# Fitting an antibody to the strands of a Stappiaceae protein

A methionine sits on an exposed strand of our target, a Tat pathway signal sequence domain protein from Stappiaceae. Its flexible, oily side chain lies among charged and polar neighbors, giving an antibody a mixed surface to work with.

The target sequence: MRFARHLGVASAAALTLTALLATPVKAAEPKGIGLELNKVATVNGGCLLTFVASNATGAALAAAGFEFVLFSKDGVVDRMTVFDFGALPEGKTVVRQFQIAGAPCEGFGSILVNGPSGCGAAAAAPLCSAPLTASSRTAVSFGR

The starting antibody's heavy and light variable domains: VH: QITLKESGPTLVKPTQTLTLTCTVSGFSLGFYEIHWIRQPPGKALEWLGVIFALSFTAYNAAFMSRLTITKDNSKNQVVLTMNNMDPVDTATYYCAREENDRLALDYWGQGTLVTVSS VL: DIQMTQSPSSLSASVGDRVTITCKASQDIYYALAWYQQKPGKAPKLLIYDASSLHTGVPDRFSGSGYGTDFTFTISSLQPEDIATYFCQQQRGIRWTFGQGTKLEIK

Computed backbone of the complex, before any changes:
């Protein structure tokens, strides 16, 4: 509700005004897909990555795959592969884990997400057009 | 059922361009990397290159000046093109799938022998 | 690029023998190593991935070990059907490298 324009300050009010019309806007809620690297742990000699994924695209996603680039501590590409997050229900936040074989977590400095995979199918359109954000809570950076 | 099959010419003349097609079934090229490997008769396996899910490529440095890998996900096809063939390029050519969680080539095509001679 | 040196180049052994093949990487590859078996006229077959993990359906007489630069492949009790050439392969980084192979024959 807006501003009483703020001239009629009376009640505001009022109307709350009705508001106005409404439609307000919350602070920058992500409208697309959010991926957060939440934890890394060396398990059985490999690196277990824990992601928190959110889907605010307006549509359920049945098979959400993303191509990730993993960099060594020296900044060299170590591998590039698709992680299949599977189903991401609309408006939900889920946890997904992936074991990186062949090296412990200390072998990696950063991760880049190249983009969604499987975008040749028309049913994948919400996945492939959605904004994607990437962040990390760990010492391994995660970005776009 | 996961399968890969190489197809293309079995005889190529020196200086010509080789084009081989790997046709896959039972999995999506949007999710799996495909590698090309060759083996000269009686000799070791040679890794040639890889095409990734979003079509980025990487090649063996010894071949990168004359090697191109492309794909068409809708046709389930990966294509190897190697320019300026020479008799030393006579080999069996394989395509193989990388298993993402295991860093290894878990499924291989049967291979196709390509002979380069005048 | 990372070079893989495989030893020996060939090997003869009797049925029931313990067979050991080694691979040495020119740089640290952590666990990023696989072992393949290739029988004459056939495509290679994955035996071991991640240096020590057995691929599905592979008999447990096959094993692998190692970390860093030095890797070992072992057949605990050689069988007649194990006649093949064995290759190691590294996958540290996006460019892969095979060893030159070990031809295994039965005496």
């Amino acid at each position: 509700m807006r501003f009483a324009r703020h001239l009629g300050v009376a009640s505001a009010a009022a109307l709350t005004l009705t508001a106005l019309l409404a439609t307000p806007v919350k602070a920058a809620e992500p409208k697309g897909i959010g991926l957060e690297l939440n934890k890394v742990a060396t398990v059985n000699g490999g690196c277990l990555l824990t992601f928190v994924a959110s889907n605010a695209t307006g549509a359920a996603l049945a098979a959400a795959g993303f191509e990730f680039v993993l960099f060594s501590k020296d900044g060299v590409v170590d591998r590039m592969t698709v992680f299949d997050f599977g189903a991401l229900p609309e408006g939900k936040t889920v946890v997904r884990q992936f074991q990186i074989a062949g090296a412990p977590c200390e072998g990696f400095g950063s991760i880049l997400v190249n983009g969604p995979s499987g975008c040749g199918a028309a049913a994948a359109a919400p996945l492939c057009s959605a904004p994607l954000t990437a962040s990390s809570r760990t010492a391994v950076s995660f970005g776009r | 059922q996961i399968t890969l099959k190489e197809s293309g010419p079995t005889l190529v003349k020196p200086t010509q361009t080789l084009t081989l097609t790997c046709t896959v079934s039972g999995f999506s090229l949007g999710f799996y990397e495909i590698h090309w490997i060759r083996q000269p008769p009686g000799k070791a396996l040679e890794w040639l290159g890889v095409i990734f899910a979003l079509s980025f490529t990487a090649y063996n440095a010894a071949f990168m000046s004359r090697l191109t890998i492309t794909k068409d996900n809708s046709k389930n096809q990966v294509v190897l093109t190697m320019n300026n063939m020479d008799p030393v390029d006579t080999a069996t050519y394989y395509c193989a799938r990388e298993e993402n969680d295991r860093l290894a080539l878990d499924y291989w095509g049967q291979g196709t022998l390509v002979t380069v001679s005048s | 690029d990372i070079q893989m040196t495989q030893s020996p180049s060939s090997l003869s052994a009797s049925v029931g023998d313990r067979v050991t093949i080694t691979c040495k990487a020119s740089q640290d590859i952590y666990y990023a190593l696989a072992w393949y078996q290739q029988k004459p006229g056939k495509a290679p077959k994955l035996l071991i991935y991640d240096a020590s993990s057995l691929h599905t359906g592979v008999p447990d007489r096959f094993s692998g070990s190692g970390y860093g630069t030095d890797f070992t492949f072992t057949i605990s009790s050689l069988q007649p059907e194990d006649i093949a050439t064995y290759f190691c392969q590294q996958q540290r980084g996006i460019r892969w490298t095979f060893g030159q192979g070990t031809k295994l024959e039965i005496k």

Every structure and binding change here comes from a computer prediction, not a measurement. Heavy and light chain residues carry H: and L:, target residues have no prefix, and numbering runs sequentially along each chain rather than by an antibody scheme. Each candidate is made from the best design so far.

## CDR-H3 beside Arg79 and Ala101

The first candidate swaps H:Arg102 to Trp and ranks far below the starting design for predicted binding. The arginine, in the heavy chain's third binding loop, only grazes Ala101, yet with tryptophan the antibody has no reliable placement on the target. So faint a contact does not explain the drop.

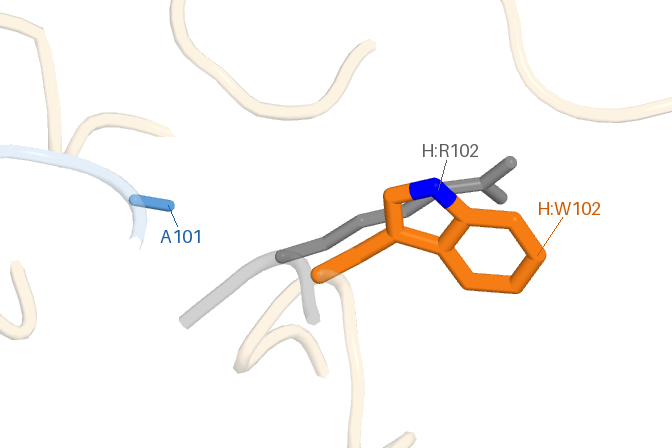
H:Arg102 to Trp near Ala101, with the old side chain gray, the new one orange and the target blue. In every panel, a dashed line is a polar contact in that particular model; a bond that most other predictions lack is treated as absent in the text.

Swapping H:Leu103 to Tyr gives a much worse predicted binder. The leucine rests against Arg79 and Ala101, and a longer, rigid ring may not fit that space. Both CDR-H3 swaps are dropped.

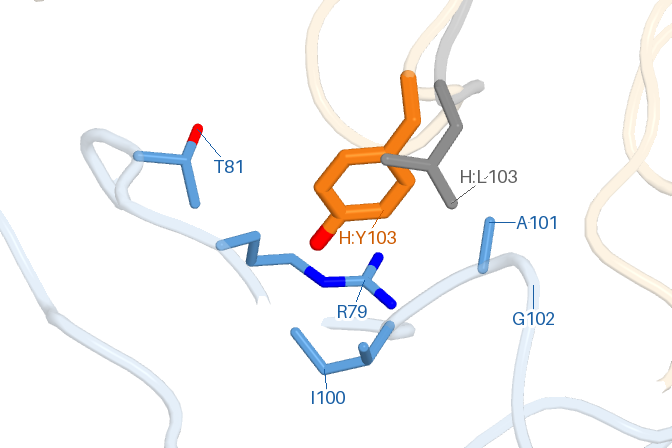
H:Leu103 to Tyr, overlaid on the earlier pose beside Arg79, Thr81 and Ala101.

## CDR-H1 and CDR-H2 around Met80 and Val82

With H:Gly30 to Lys, predicted binding weakens sharply. This CDR-H1 glycine just brushes Val82, Ser117 and Gly118. Glycine needs little room and permits unusual backbone angles, and lysine could sacrifice either advantage.

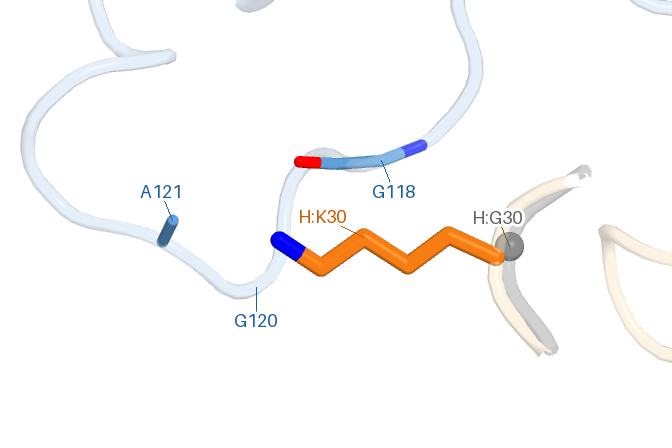
H:Gly30 to Lys, overlaid on the earlier pose near Gly118, Gly120 and Ala121.

Next door, H:Phe31 to Met ranks far lower for computed binding. The phenylalanine ring lies across Gly65, Val82 and Asp84, whereas the methionine candidate has no trustworthy bound structure. A target glycine leaves room for a flat ring, and this version of the antibody may depend on that fit.

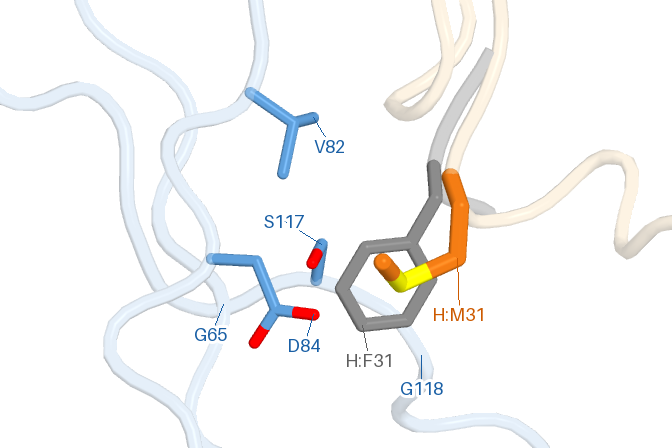
H:Phe31 to Met, overlaid on the earlier pose at Gly65, Val82 and Asp84.

In CDR-H2, H:Phe52 to Tyr makes a much poorer binder in the model. Phenylalanine presses against Met80, a common pairing of ring and sulfur-containing side chain. Tyrosine adds only a hydroxyl, so the spot may lack room or a partner for a polar group.

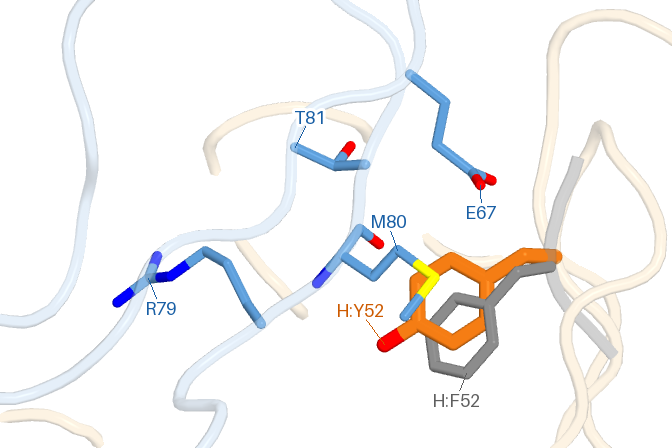
H:Phe52 to Tyr, overlaid on the earlier pose near Glu67, Met80 and Thr81.

With H:Leu54 to Ile, modelled binding falls steeply. This CDR-H2 leucine nestles against Glu67, Asn114, Gly115 and Ser117 while its backbone hydrogen-bonds to Glu67. Isoleucine is similarly oily but branches closer to the backbone, which could disturb both the packing and the bond.

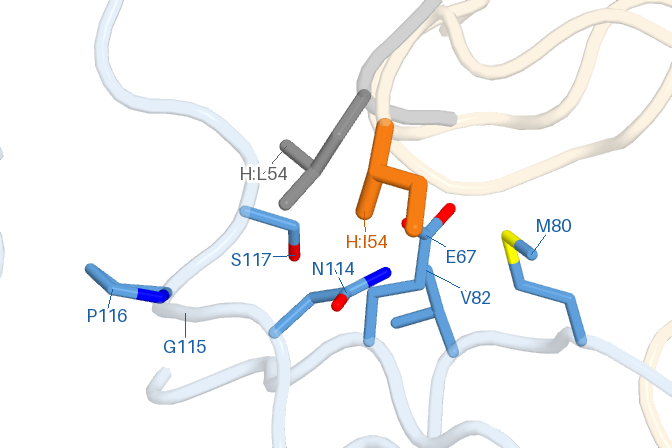
H:Leu54 to Ile, overlaid on the earlier pose among Glu67, Asn114, Gly115 and Ser117.

A candidate combining H:Leu54 to Arg, L:Gly93 to Tyr and L:Arg95 to Pro ranks far lower for predicted binding. Besides replacing that leucine, it alters CDR-L3, where L:Gly93 bonds backbone to backbone with Asp78 and L:Arg95 makes no lasting contact. Charge, bulk or proline's rigidity could each be responsible. The starting design remains the best design so far.

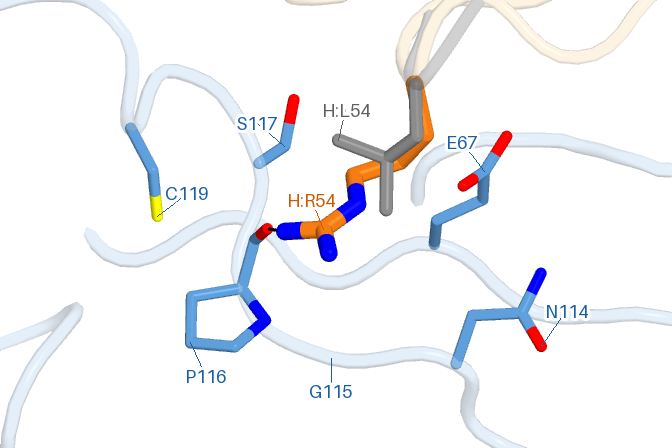
H:Leu54 to Arg beside Glu67, Asn114, Gly115 and Ser117.

## CDR-H3 facing Phe98 and Gln99

Swapping H:Asp101 to Gln gives a far better predicted binder, and the swap carries forward. The aspartate skims Gln99 and Ala101, and glutamine extends this light contact to Phe98. Nearby, L:Asp50 in CDR-L2 now leans on Ala101 as H:Leu103 lets go of it, while H:Glu33 ends up close to the similarly negative Glu67.

A longer, neutral side chain plausibly suits this uncharged stretch, since an amide is easier to pull out of water than a carboxylate. Still, the modest contact changes do not fully explain so large a gain.

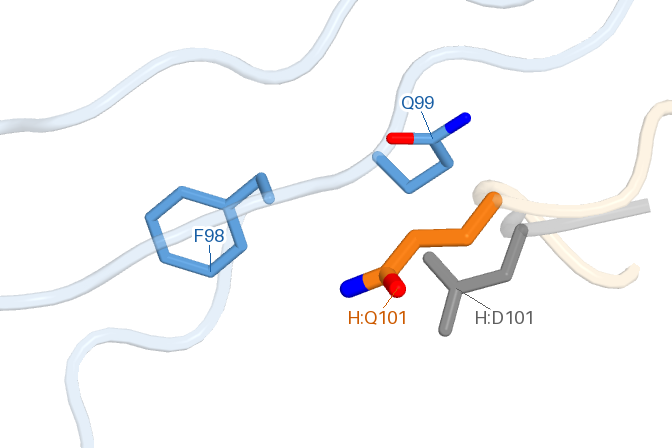
H:Asp101 to Gln beside Phe98 and Gln99.

## Along the strand from Asp78 to Asp84

With H:Gly30 to Asp, H:Phe31 to Tyr and H:Glu33 to Asp together, predicted binding weakens greatly. In the best design so far, the H:Gly30 backbone bonds to Ser117, H:Phe31 covers its patch around Val82, and H:Glu33 touches and hydrogen-bonds to Thr81. Extra negative charge near an acidic surface may hurt, as may a shorter reach to Thr81, but these effects cannot be separated.

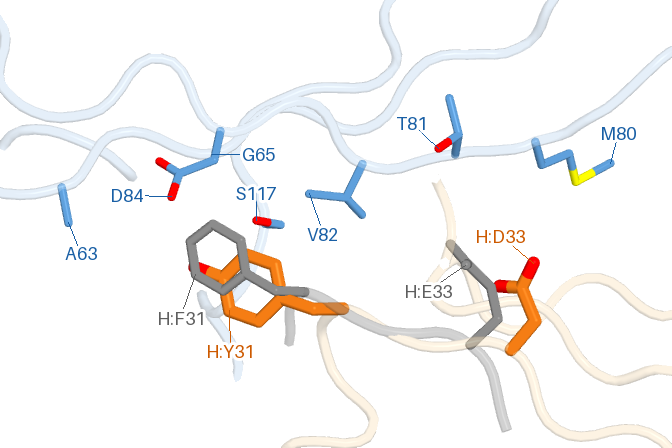
H:Phe31 to Tyr and H:Glu33 to Asp near Gly65, Thr81, Val82 and Asp84.

Combining H:Phe52 to Ile, H:Leu54 to Ile and L:Tyr30 to Leu ranks far lower for computed binding. This removes the ring on Met80 and the CDR-L1 ring against Ala103, Pro104 and Gly107. Since H:Leu54 to Ile already fares badly alone, we learn little about the other two swaps.

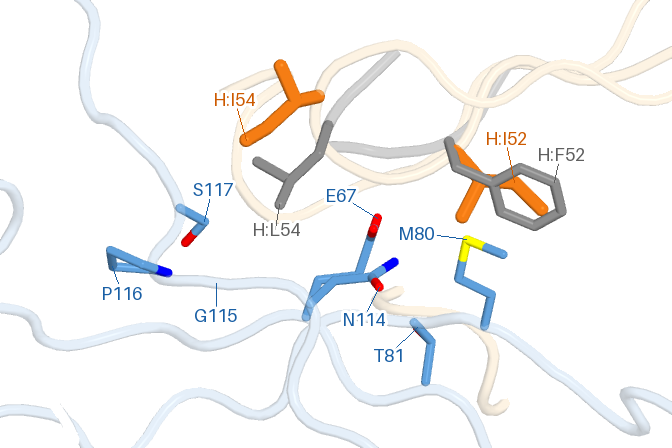
H:Leu54 to Ile and H:Phe52 to Ile, overlaid on the earlier pose near Glu67, Met80 and Asn114.

Changing H:Phe31 to Arg yields a much worse predicted binder than the best design so far. Arginine could in principle pair with Asp84, but no convincing complex emerges. In this setting, it apparently cannot replace the ring's packing over Gly65, Val82 and Asp84.

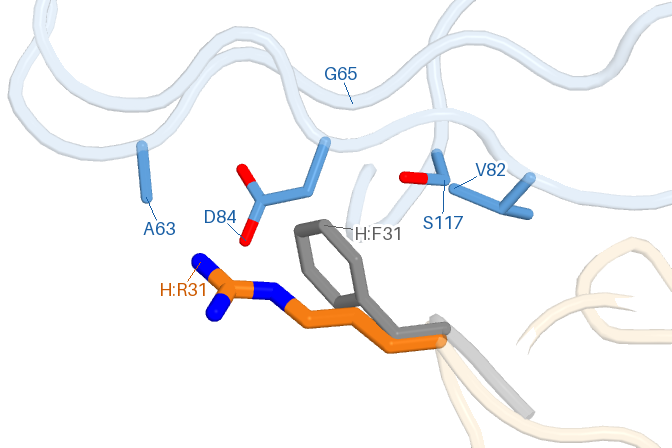
H:Phe31 to Arg, overlaid on the earlier pose at Gly65, Val82 and Asp84.

With H:Phe31 to Ser, modelled binding drops heavily. Serine is small and polar, so it probably leaves most of the same patch uncovered.

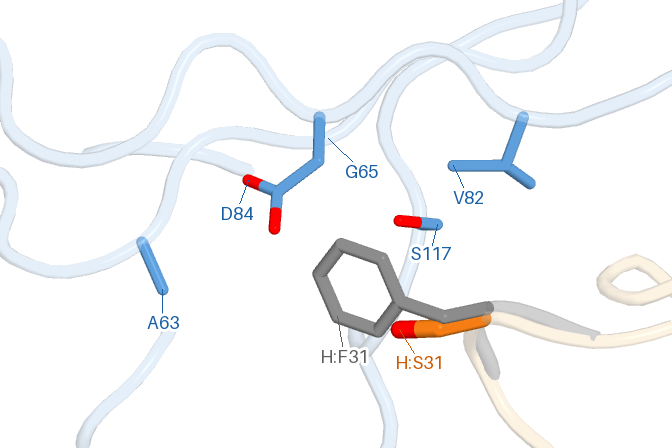
H:Phe31 to Ser, overlaid on the earlier pose at Gly65, Val82 and Asp84.

The candidate with H:Gln101 to Thr, H:Leu103 to Gly and L:Gly93 to Tyr ranks far lower for predicted binding. It shortens the side chain near Phe98, Gln99 and Ala101, removes the one resting on Arg79, and adds bulk where the light chain backbone meets Asp78. Any of these could matter, and there is no dependable structure to consult. Only H:Asp101 to Gln is retained up to this point.

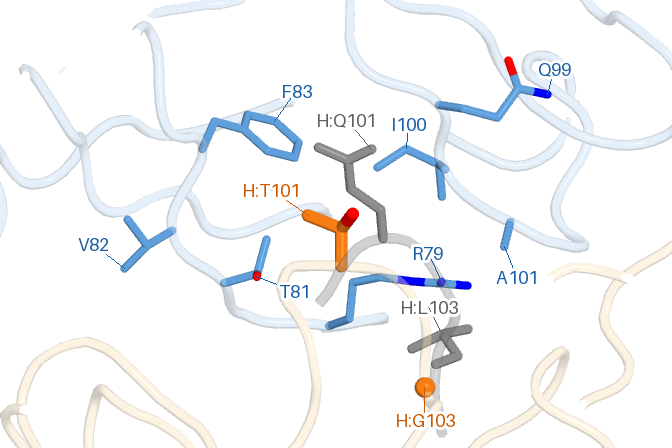
H:Gln101 to Thr and H:Leu103 to Gly near Arg79, Thr81, Gln99 and Ala101.

## Met80, Glu67 and the light chain's edge

Swapping H:Phe56 to Lys in CDR-H2 produces a better predicted binder, which becomes the best design so far. Lysine lies against Met80 as phenylalanine does, so this contact needs no ring. The close approach between H:Glu33 and Glu67 also disappears. That relief, along with a positive charge near an acidic patch, may explain the gain.

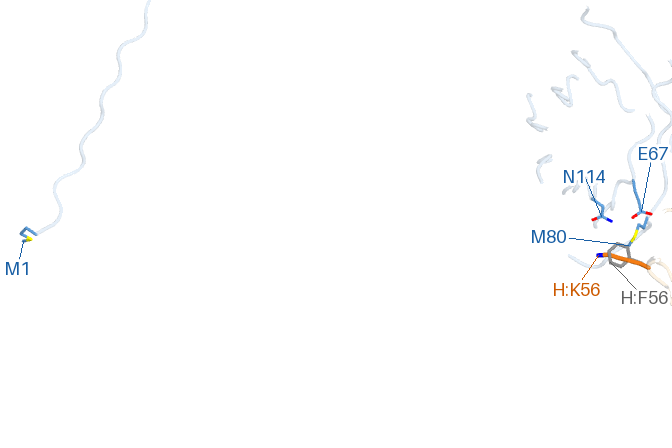
H:Phe56 to Lys beside Glu67, Met80 and Asn114.

With H:Glu33 to Asn, L:Tyr31 to Arg and L:Ile94 to Thr, predicted binding improves, and all three swaps are kept. H:Asn33 trades the glutamate's contacts with Thr81 for a hydrogen bond to the Met80 backbone. In CDR-L1, L:Arg31 keeps the tyrosine's packing against Gly45 and Gly102 and its backbone bond with Gly102, then adds a bond to the Asn44 backbone. In CDR-L3, L:Thr94 touches Val77 in place of the isoleucine's Arg79.

CDR-H3 adjusts too. H:Asn100 exchanges packing against Thr81 for a hydrogen bond from its own backbone, and H:Gln101 settles onto Phe98 and bonds to the Gln99 backbone. Better pairing with the target's backbone is a plausible cause, though no single swap can take the credit.

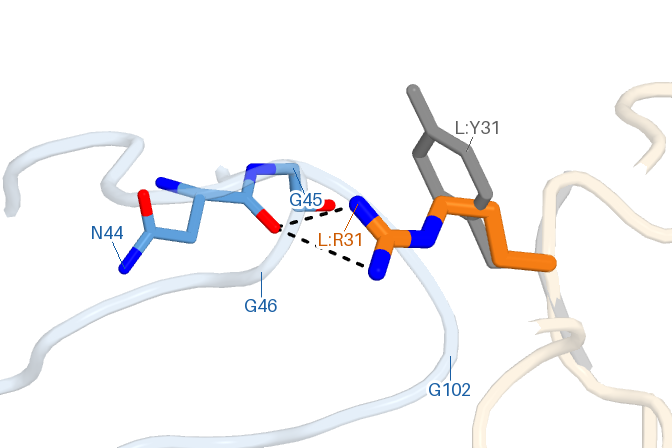
L:Tyr31 to Arg beside Asn44, Gly45 and Gly102.

## The patch at Gly65, Val82 and Asp84

On this updated antibody, H:Phe31 to Met ranks about equally for predicted binding. Methionine covers Gly65, Val82 and Asp84 just as the ring does. The same swap is very costly in the starting design, which suggests that contacts elsewhere now steady the complex. Without a gain, phenylalanine stays.

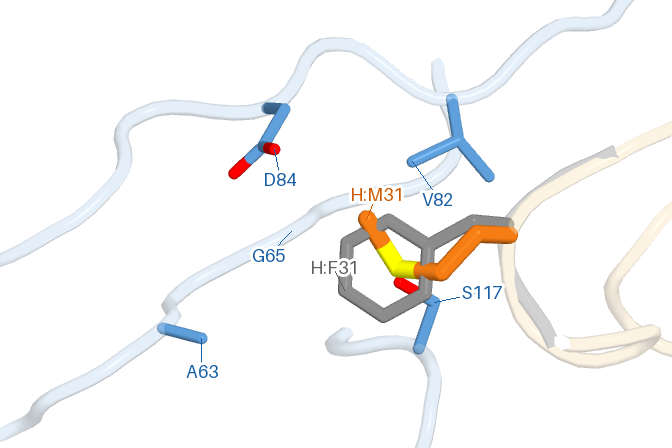
H:Phe31 to Met against Gly65, Val82 and Asp84.

Swapping H:Phe31 to Arg now gives about as good a predicted binder as the best design so far. In place of the ring's contacts, arginine forms a salt bridge with Asp84, lies against Ala63 and bonds to that alanine's backbone. Meanwhile, H:Gln101 loses its bond to Gln99. The gains and losses appear to cancel, and the swap is not kept.

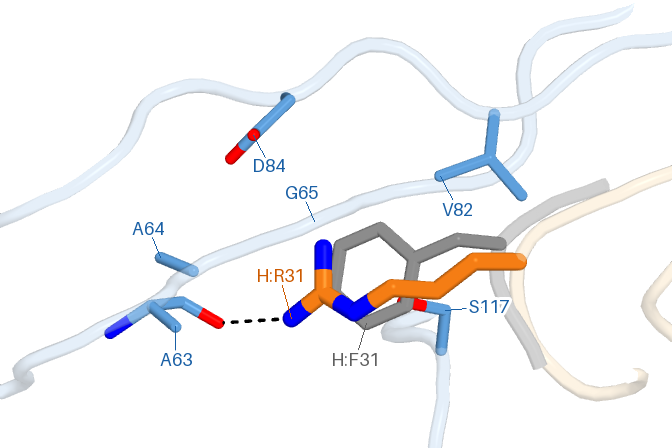
H:Phe31 to Arg beside Ala63, Val82 and Asp84.

## The whole interface

The best design overall carries H:Glu33 to Asn, H:Phe56 to Lys, H:Asp101 to Gln, L:Tyr31 to Arg and L:Ile94 to Thr. It ranks far above the start for predicted binding, and its interface is modelled with confidence.

Its sequence: VH: QITLKESGPTLVKPTQTLTLTCTVSGFSLGFYNIHWIRQPPGKALEWLGVIFALSKTAYNAAFMSRLTITKDNSKNQVVLTMNNMDPVDTATYYCAREENQRLALDYWGQGTLVTVSS VL: DIQMTQSPSSLSASVGDRVTITCKASQDIYRALAWYQQKPGKAPKLLIYDASSLHTGVPDRFSGSGYGTDFTFTISSLQPEDIATYFCQQQRGTRWTFGQGTKLEIK

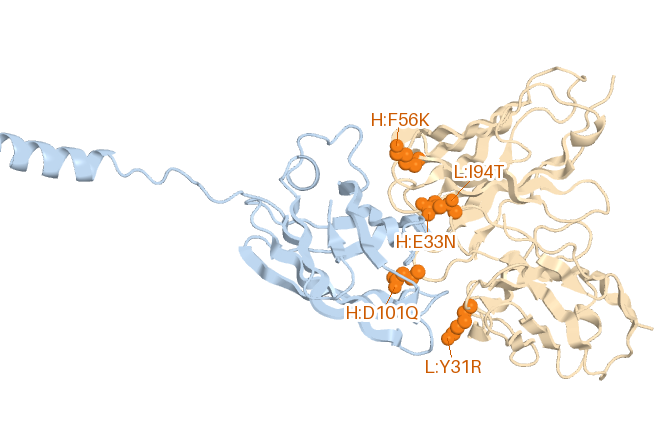
The final complex, with the target pale blue, the antibody pale orange and side chains that differ from the start as orange spheres.

The predictions favor closely fitted hydrophobic side chains at the center: H:Phe52 on Met80, H:Leu54 against Glu67, Asn114 and Gly115, and H:Leu103 on Arg79. H:Phe31 is the most dependable cover for the Val82 patch, with methionine and arginine matching it only after changes elsewhere.

Around that center, they favor a neutral amide over an acid at H:Gln101, and lysine over a ring at H:Lys56. H:Asn33, L:Arg31 and L:Thr94 are supported as a set. The favored design also keeps L:Tyr30 on Ala103 and Pro104, the salt bridge from L:Arg92 to Asp78, and hydrogen bonds to the target backbone at Asp78, Val82 and Gly102.

They argue against lysine at H:Gly30, large aromatics at H:Arg102 or H:Leu103, and serine at H:Phe31. Even an added hydroxyl at H:Phe52 or a shifted branch at H:Leu54 carries a large predicted cost, so those positions seem to need a particular shape as well as an oily side chain.